Mutating a nanobody against a DNA repair methyltransferase

The target is methylated-DNA-protein-cysteine methyltransferase, which repairs DNA by moving a methyl group from damaged guanine onto one of its own cysteines.

Target sequence: MAILNGSCRLDLWYVHVAWQDDLVYRVRFAREGIAGSVPEEILRYCAGRPADLSSLRSIATEGETTFAKIYRAVRAIPCGETVTYGEVARMVGTAPRAVGAAMARNPTPIVVPCHRVVAKAGIGGFSPDLAIKETLLALERRGDVCTLEKRGVNR

Starting nanobody sequence: EVQLVESGGGVVQPGRSLRLSCAASGFLFSYYSMHWVRQAPGKGLEWIGNINFTGSTKYNPSLKSLVTISRDDSTNTLYLQMNSLRAEDTAIYYCARATYTGDGGVWYSYLDSWGKGTLVTVSS

Computed backbone of the complex, before any changes:
């Protein structure tokens, strides 16, 4: 079965999504868009509209690798909340450096909300550009995005 | 490091209103959930409510009609507005920062940093 590819706008960026049914394989940010659809809940989220991203699955959360465990913990962070790298590390039983590496290599940002993971003294990093993390947090700050999200805790 | 300083307490007559402030420093205040908790003389801690980084609030149901929590992220300040104060509202009022701990794949809120408190005395 073919994987679908599409994009939608997020502020000055395009969010490219590779997906099939409810399973998301890749989310990435680019300056230019491509033709094709994205999952409805990602489209709603990027537009700042109420969205329930828990209806989607991420390939990154499947399996028993340390990274998969980290992504499942991050996925459970509620919309409107943040946690630190250290808190994720303690939940998973790993080092904060491993959490940082997992966040930098997150194949499905937004669905695995790595933008909700912050440093103790600062916002932390984000690939490919920190401005995207600021945009995602500002989007959630408006309140409308988070109004439909049930707990993202089904794992 | 993390500092939380409450102010605005004092002696106030029953039926009056009072606004408490909590000045935050040493962390990115705008990204954290913040809480108000009080302790009446000889009693345990009583949770008042919280406000998350989106501005959404939750309140102790027994206090919901009495209190309003707000935040000003441009000044790193948390507020508690209390109305129609009663003698039983006499307490030390604390602000606290939420952090999280995980158990069984579920996040639980934990208050890791507290101010020293400000005393509110409701007396005629």
């Amino acid at each position: 079965m073919a994987i679908l590819n599409g994009s939608c706008r997020l502020d000055l960026w395009y969010v490219h999504v590779a997906w099939q049914d409810d399973l998301v394989y890749r989310v990435r940010f680019a300056r230019e868009g491509i033709a094709g659809s994205v999952p409805e809940e990602i489209l709603r989220y990027c537009a700042g509209r109420p969205a329930d991203l828990s209806s989607l699955r991420s390939i990154a959360t499947e399996g028993e690798t340390t990274f998969a465990k980290i992504y499942r913990a991050v996925r459970a962070i509620p919309c409107g909340e943040t946690v630190t790298y250290g808190e994720v590390a303690r939940m998973v039983g790993t080092a904060p450096r491993a959490v940082g590496a997992a966040m930098a290599r997150n194949p499905t940002p937004i669905v695995v909300p790595c933008h909700r993971v912050v440093a103790k003294a600062g916002i932390g990093g984000f690939s490919p550009d920190l401005a995207i993390k600021e945009t995602l947090l500002a989007l959630e700050r408006r309140g409308d995005v988070c109004t439909l999200e049930k707990r993202g805790v089904n794992r | 490091e993390v500092q939380l300083v409450e102010s605005g307490g004092g002696v106030v007559q029953p039926g009056r209103s009072l606004r408490l402030s909590c000045a935050a420093s040493g962390f990115l205040f705008s990204y954290y959930s913040m809480h108000w908790v009080r302790q009446a003389p000889g009693k345990g801690l009583e949770w008042i409510g919280n406000i998350n980084f989106t501005g959404s609030t939750k309140y102790n149901p027994s206090l919901k009609s009495l209190v309003t929590i707000s935040r000003d992220d441009s000044t790193n300040t948390l507020y508690l507005q209390m109305n129609s104060l009663r003698a039983e509202d006499t307490a030390i009022y604390y602000c606290a920062r939420a952090t999280y701990t995980g158990d069984g794949g579920v996040w639980y809120s934990y208050l890791d940093s507290w101010g020293k408190g400000t005393l509110v005395t409701v007396s005629s």

The site on the target includes a nonpolar patch around Ala73, Ala76 and Met91, acidic Glu87, loops spanning Gly80 to Val83 and Val118 to Ile123, and a helix bearing Leu137, Glu140 and Arg141. Numbering runs sequentially along each chain, without an antibody scheme.

All structures, and all judgments of whether binding rises, falls or holds, are computed rather than measured. Each variant is built on and compared with the template, the best design so far. Mutations are always in the nanobody.

1. Gly102→Phe replaces a CDR3 glycine that only grazes the target's Met91. Against the template, predicted binding is far weaker. No reliable complex emerges, so contacts cannot explain the loss.

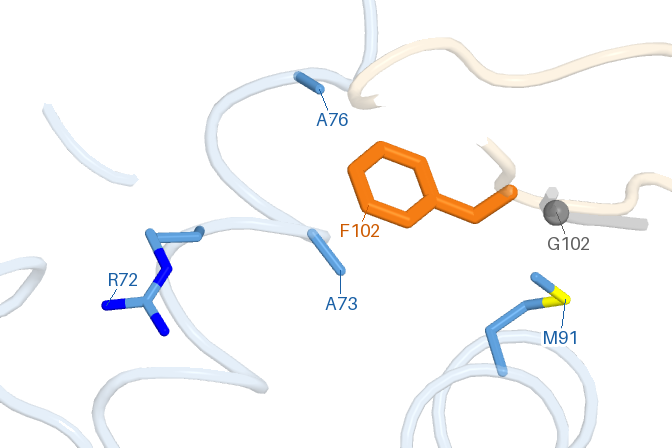
Gly102→Phe, with the old residue gray, the new one orange, and the target's Arg72, Ala73, Ala76 and Met91 blue. Dashes in these pictures mark polar contacts in a single prediction; the text goes by what most predictions agree on, which may be fewer bonds.

2. Ser33→His changes a CDR1 serine that hydrogen-bonds to the target's Glu81. Carrying it, the nanobody is predicted to bind far more weakly than the template. Its placement becomes uncertain, perhaps because a ring cannot fit where the small hydroxyl meets the carboxylate.

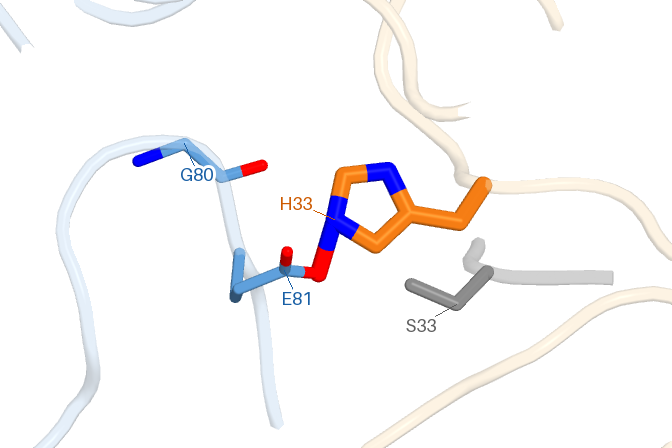
Ser33→His beside the target's Gly80 and Glu81.

3. Asn52→Thr alters a CDR2 residue resting against the target's Gly80. The mutation makes computed binding much weaker. The model finds no dependable arrangement, and threonine's branch near the backbone may be awkward so close to the target loop.

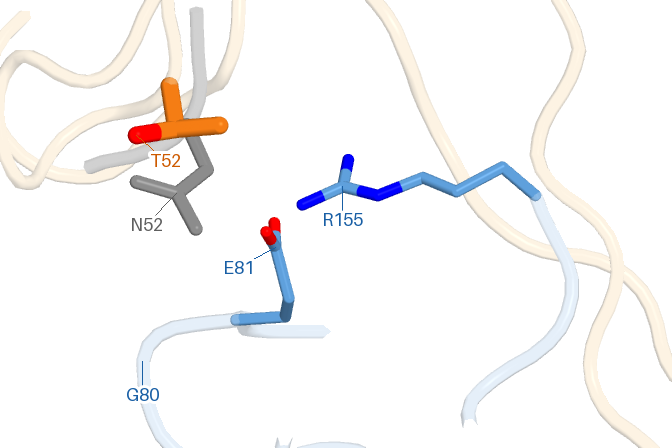
Asn52→Thr with the target's Gly80, Glu81 and Arg155.

4. Val106→Ile enlarges a CDR3 residue that brushes the target's Met91. Swapped into the template, it leaves predicted binding about the same and is not kept. Isoleucine touches Met91 just as lightly, so the extra carbon probably buries little surface.

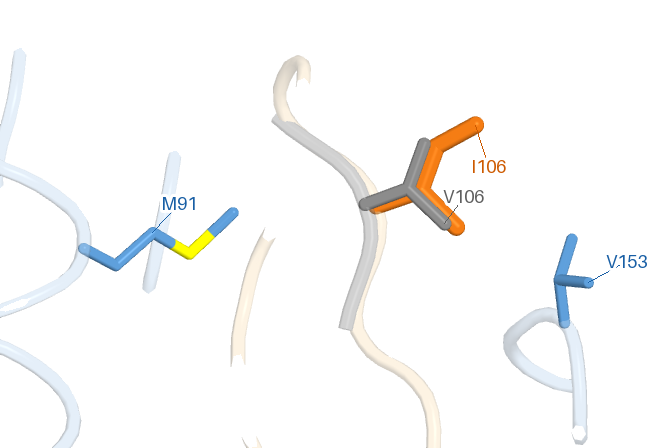
Val106→Ile with the target's Met91 and Val153.

5. Tyr31→Leu replaces a CDR1 tyrosine that lies against the target's Ile123 and Leu137 and hydrogen-bonds through its backbone to Thr82. In this variant, modelled binding is stronger, and it becomes the template. Leucine keeps the backbone bond and the Leu137 contact. It gains no new partner, but a smaller nonpolar side chain may settle more easily in this version of the loop.

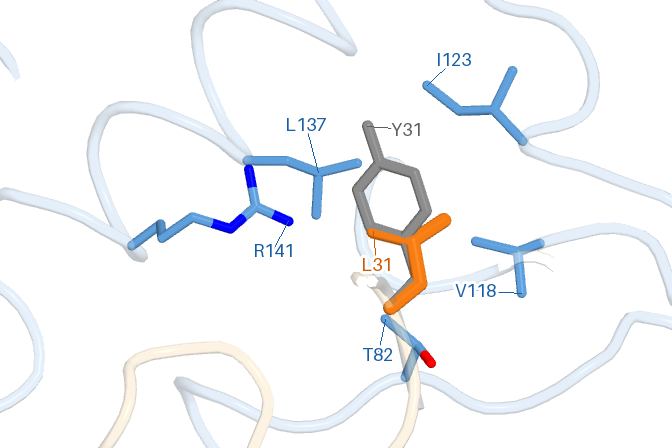
Tyr31→Leu among the target's Thr82, Ile123 and Leu137.

6. Phe53→His, Thr54→Ser and Tyr100→His come together. Phe53 covers the target's Gly80 to Thr82, Leu137 and Glu140, while Thr54 meets Gly80, Glu140 and Arg141. Tyr100 hydrogen-bonds to the target's Glu81 and touches Val83. With these mutations, binding is expected to be severely compromised. No trustworthy pose results. Lost nonpolar packing is a plausible cause, though no single mutation can be blamed.

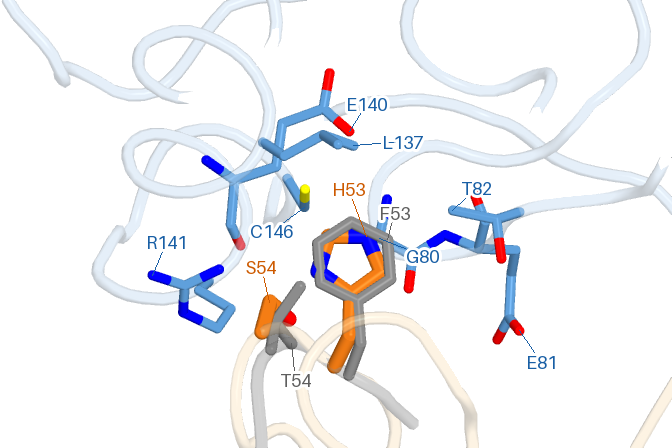
Phe53→His and Thr54→Ser near the target's Gly80, Leu137, Glu140 and Arg141.

7. Gly102→Phe returns on the Leu31 template, where the glycine still skims the target's Met91. Versus the template, predicted binding is weaker. The ring reaches the target's Ala73, Ala76 and Met91, and nanobody Tyr32 gains a hydrogen bond to the backbone of target Lys120. However, the nanobody's Leu28 and Tyr100 lose their packing against Ile123 and Glu81 respectively, suggesting that fitting the ring carries a cost elsewhere.

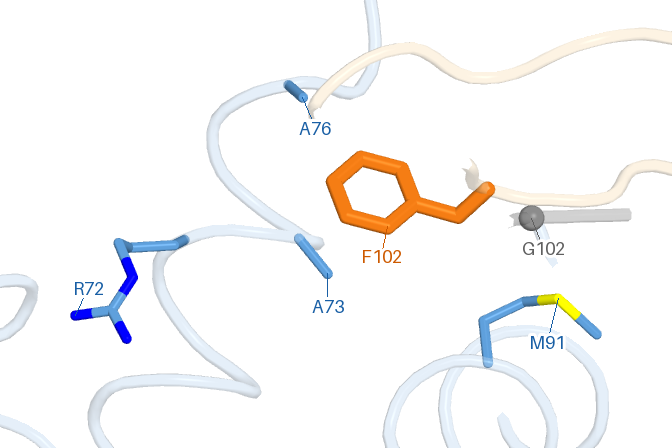
Gly102→Phe facing the target's Ala73, Ala76 and Met91.

8. Leu31→Trp replaces the leucine that touches the target's Leu137 and bonds through its backbone to Thr82. With tryptophan, the nanobody's modelled interaction is far weaker than the template's. It cannot be placed with confidence, and the double ring is probably too bulky here.

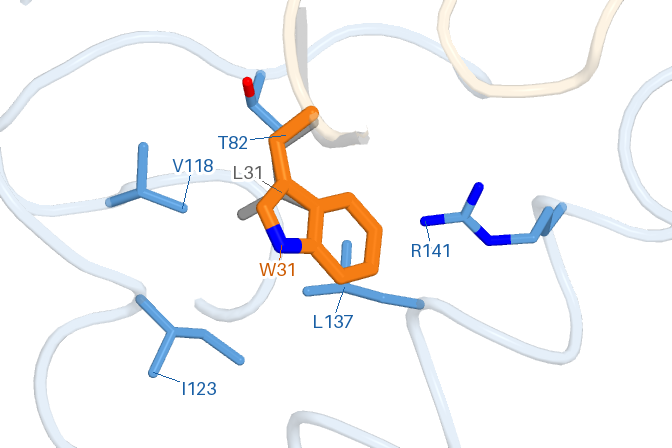
Leu31→Trp among the target's Thr82, Ile123 and Leu137.

9. Thr99→Lys changes a CDR3 threonine that hydrogen-bonds to the target's Glu87. It makes predicted binding stronger and joins the template. Lysine forms a salt bridge with Glu87, and nanobody Leu31 picks up contact with the target's Val118. Pairing opposite charges likely accounts for the gain.

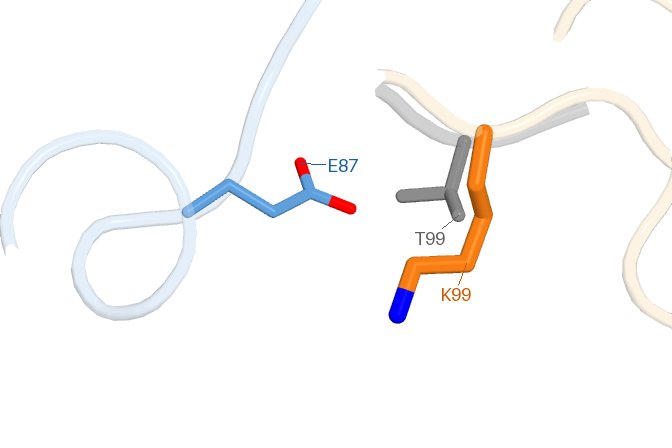
Thr99→Lys opposite the target's Glu87.

10. Leu28→Trp, Ser30→Ile and Leu31→Val remodel CDR1. Leu28 touches the target's Gly122 and Leu31 its Val118, while the backbones of Ser30 and Leu31 bond to its Arg141 and Thr82 respectively. Placed in the template, the trio greatly impairs computed binding. There is no credible complex to show which mutation is responsible.

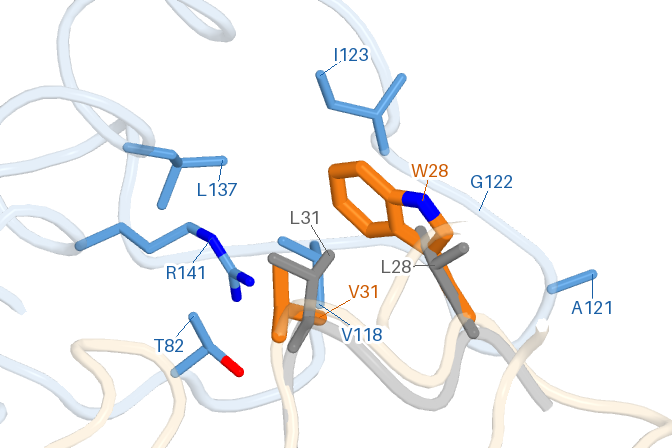
Leu31→Val and Leu28→Trp near the target's Thr82, Val118 and Gly122.

11. Leu31→Tyr puts tyrosine back where leucine contacts the target's Val118 and bonds to Thr82. In this variant, predicted binding is weaker than in the template. Tyrosine keeps the backbone bond but trades Val118 for Leu137. As in variant 5, leucine seems to fit these surroundings better.

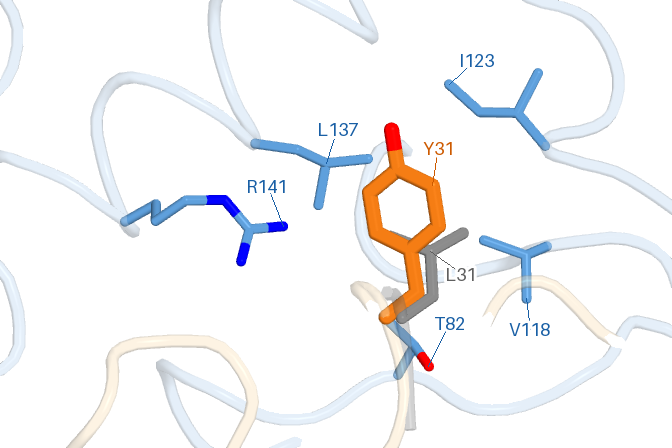
Leu31→Tyr among the target's Thr82, Val118 and Leu137.

12. Leu31→Tyr, Tyr32→Ser and Gly102→Phe are combined. Beforehand, Leu31 meets the target's Thr82 and Val118, Tyr32 scarcely reaches its Thr84 and Lys120, and Gly102 grazes its Met91. With all three made, binding is expected to improve, and this variant becomes the template. The nanobody shifts on the site. Tyr31 keeps the Thr82 bond, lies against Ile123, Leu137 and Arg141, and hydrogen-bonds to Arg141. Phe102 covers Ala73, Ala76 and Met91, while Ser32 has no lasting contact. Elsewhere, nanobody Leu28 reaches Val118 and Tyr100 gains a backbone bond to Glu87, though Phe53 loses its backbone bond to Gly80, and Tyr100 and Trp107 give up some packing. Since Tyr31 and Phe102 each fare worse alone, shrinking residue 32 may allow a pose that suits both, but no variant isolates that effect.

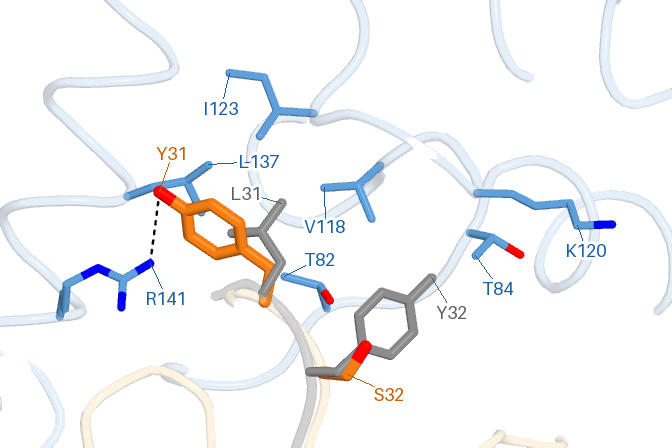
Leu31→Tyr and Tyr32→Ser near the target's Thr82, Lys120, Leu137 and Arg141.

13. Tyr100→Leu replaces a CDR3 tyrosine that hydrogen-bonds to the target's Glu81, rests on Val83 and Glu87, and bonds to Glu87 through its backbone. Compared with the template, modelled binding is far weaker. Leucine touches Glu81 and Val83 without those bonds, and the nanobody's Asn52 and Phe53 lose hydrogen bonds to Gly80 and Arg141 respectively. The tyrosine may therefore help seat CDR2 as well.

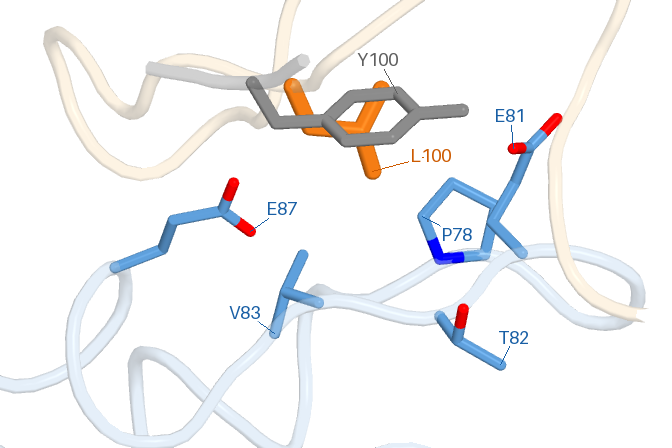
Tyr100→Leu beside the target's Glu81, Val83 and Glu87.

14. Thr54→Asp changes a CDR2 threonine nestled against the target's Gly80, Glu140 and Arg141. Carrying aspartate, the nanobody is predicted to bind far more weakly than the template. No convincing pose remains, possibly because Glu140 repels the added negative charge.

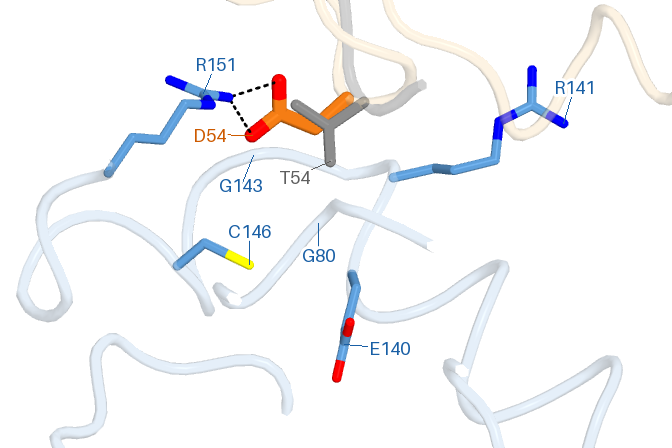
Thr54→Asp with the target's Gly80, Glu140 and Arg141.

15. Tyr31→Leu, Phe102→Ile and Tyr110→Phe are made together. Tyr31 engages the target's Thr82, Ile123, Leu137 and Arg141, Phe102 covers its nonpolar patch, and Tyr110 brushes its Arg90. The set makes computed binding much weaker. The complex is too uncertain to interpret, although the shifted pose may depend on the rings at 31 and 102.

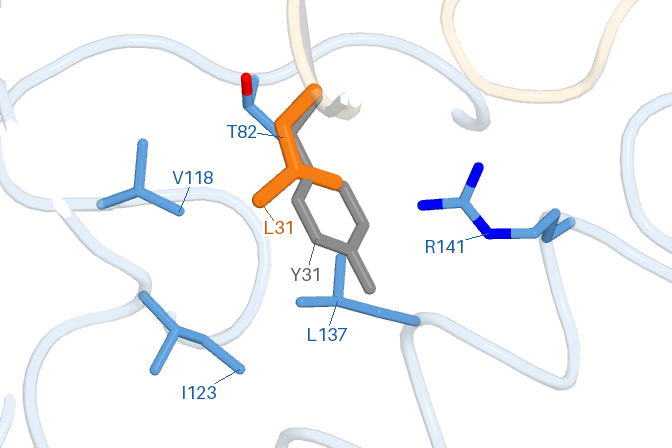
Tyr31→Leu among the target's Thr82, Ile123, Leu137 and Arg141.

16. Ser33→His is tried on the current template, where serine still hydrogen-bonds to the target's Glu81. Swapped in, it sharply impairs predicted binding. Again no reliable placement emerges, suggesting that room here stays tight after the shift.

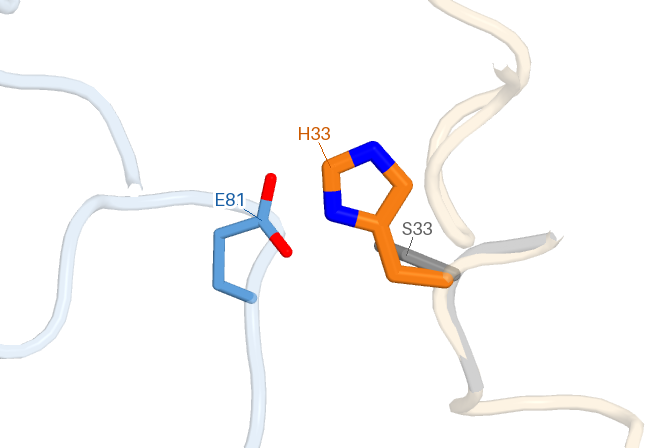
Ser33→His beside the target's Glu81.

17. Tyr108→His alters a CDR3 residue in faint contact with the target's Asn154. In this variant, modelled binding is about as strong as in the template, which stays unchanged. Histidine settles against Asn154, and nanobody Trp107 regains contact with Glu87, but these additions apparently count for little.

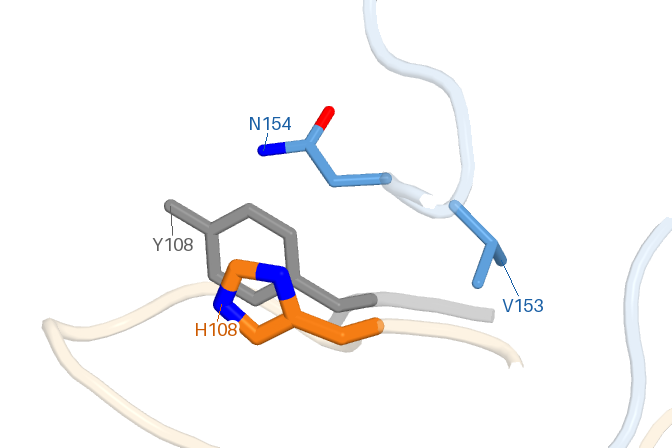
Tyr108→His with the target's Val153 and Asn154.

The best design overall is variant 12, which differs from the start by Tyr32→Ser, Thr99→Lys and Gly102→Phe. Its predicted binding is far stronger than the start's, with moderate confidence in the modelled interface.

Final sequence: EVQLVESGGGVVQPGRSLRLSCAASGFLFSYSSMHWVRQAPGKGLEWIGNINFTGSTKYNPSLKSLVTISRDDSTNTLYLQMNSLRAEDTAIYYCARAKYTFDGGVWYSYLDSWGKGTLVTVSS

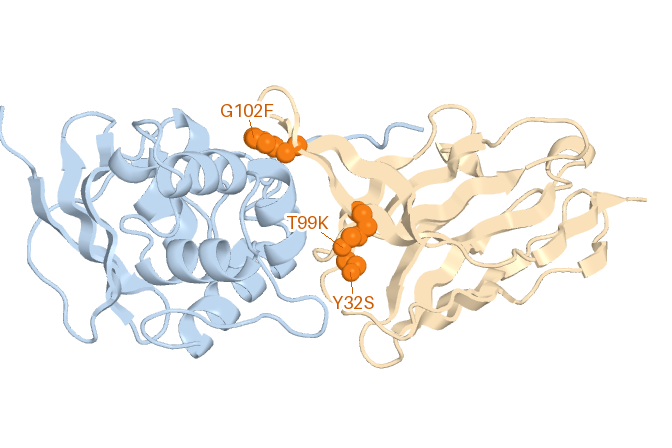
The final complex, with the target pale blue, the nanobody pale orange and side chains that differ from the start as orange spheres.

The predictions favor a binder that meets the target's Glu81 with hydroxyls from a small Ser33 and an aromatic Tyr100, and that places lysine at 99 beside Glu87, although the final model shows packing there rather than a salt bridge. The nanobody's Asn52, Phe53 and Thr54 supply a snug, uncharged surface for the Gly80 loop and neighboring helix, while its framework Asp73 pairs with Arg141. Its Trp107 and Phe102 cover the nonpolar patch.

Nanobody positions 31, 32 and 102 are best chosen together. Leucine is favored at 31 alongside Tyr32 and Gly102, whereas Tyr31 and Phe102 come out ahead only in combination with Ser32. The predictions argue against tryptophan at 31, histidine at 33, threonine at 52, aspartate at 54 and leucine at 100, and show little to gain from modest swaps at the peripheral positions 106 and 108.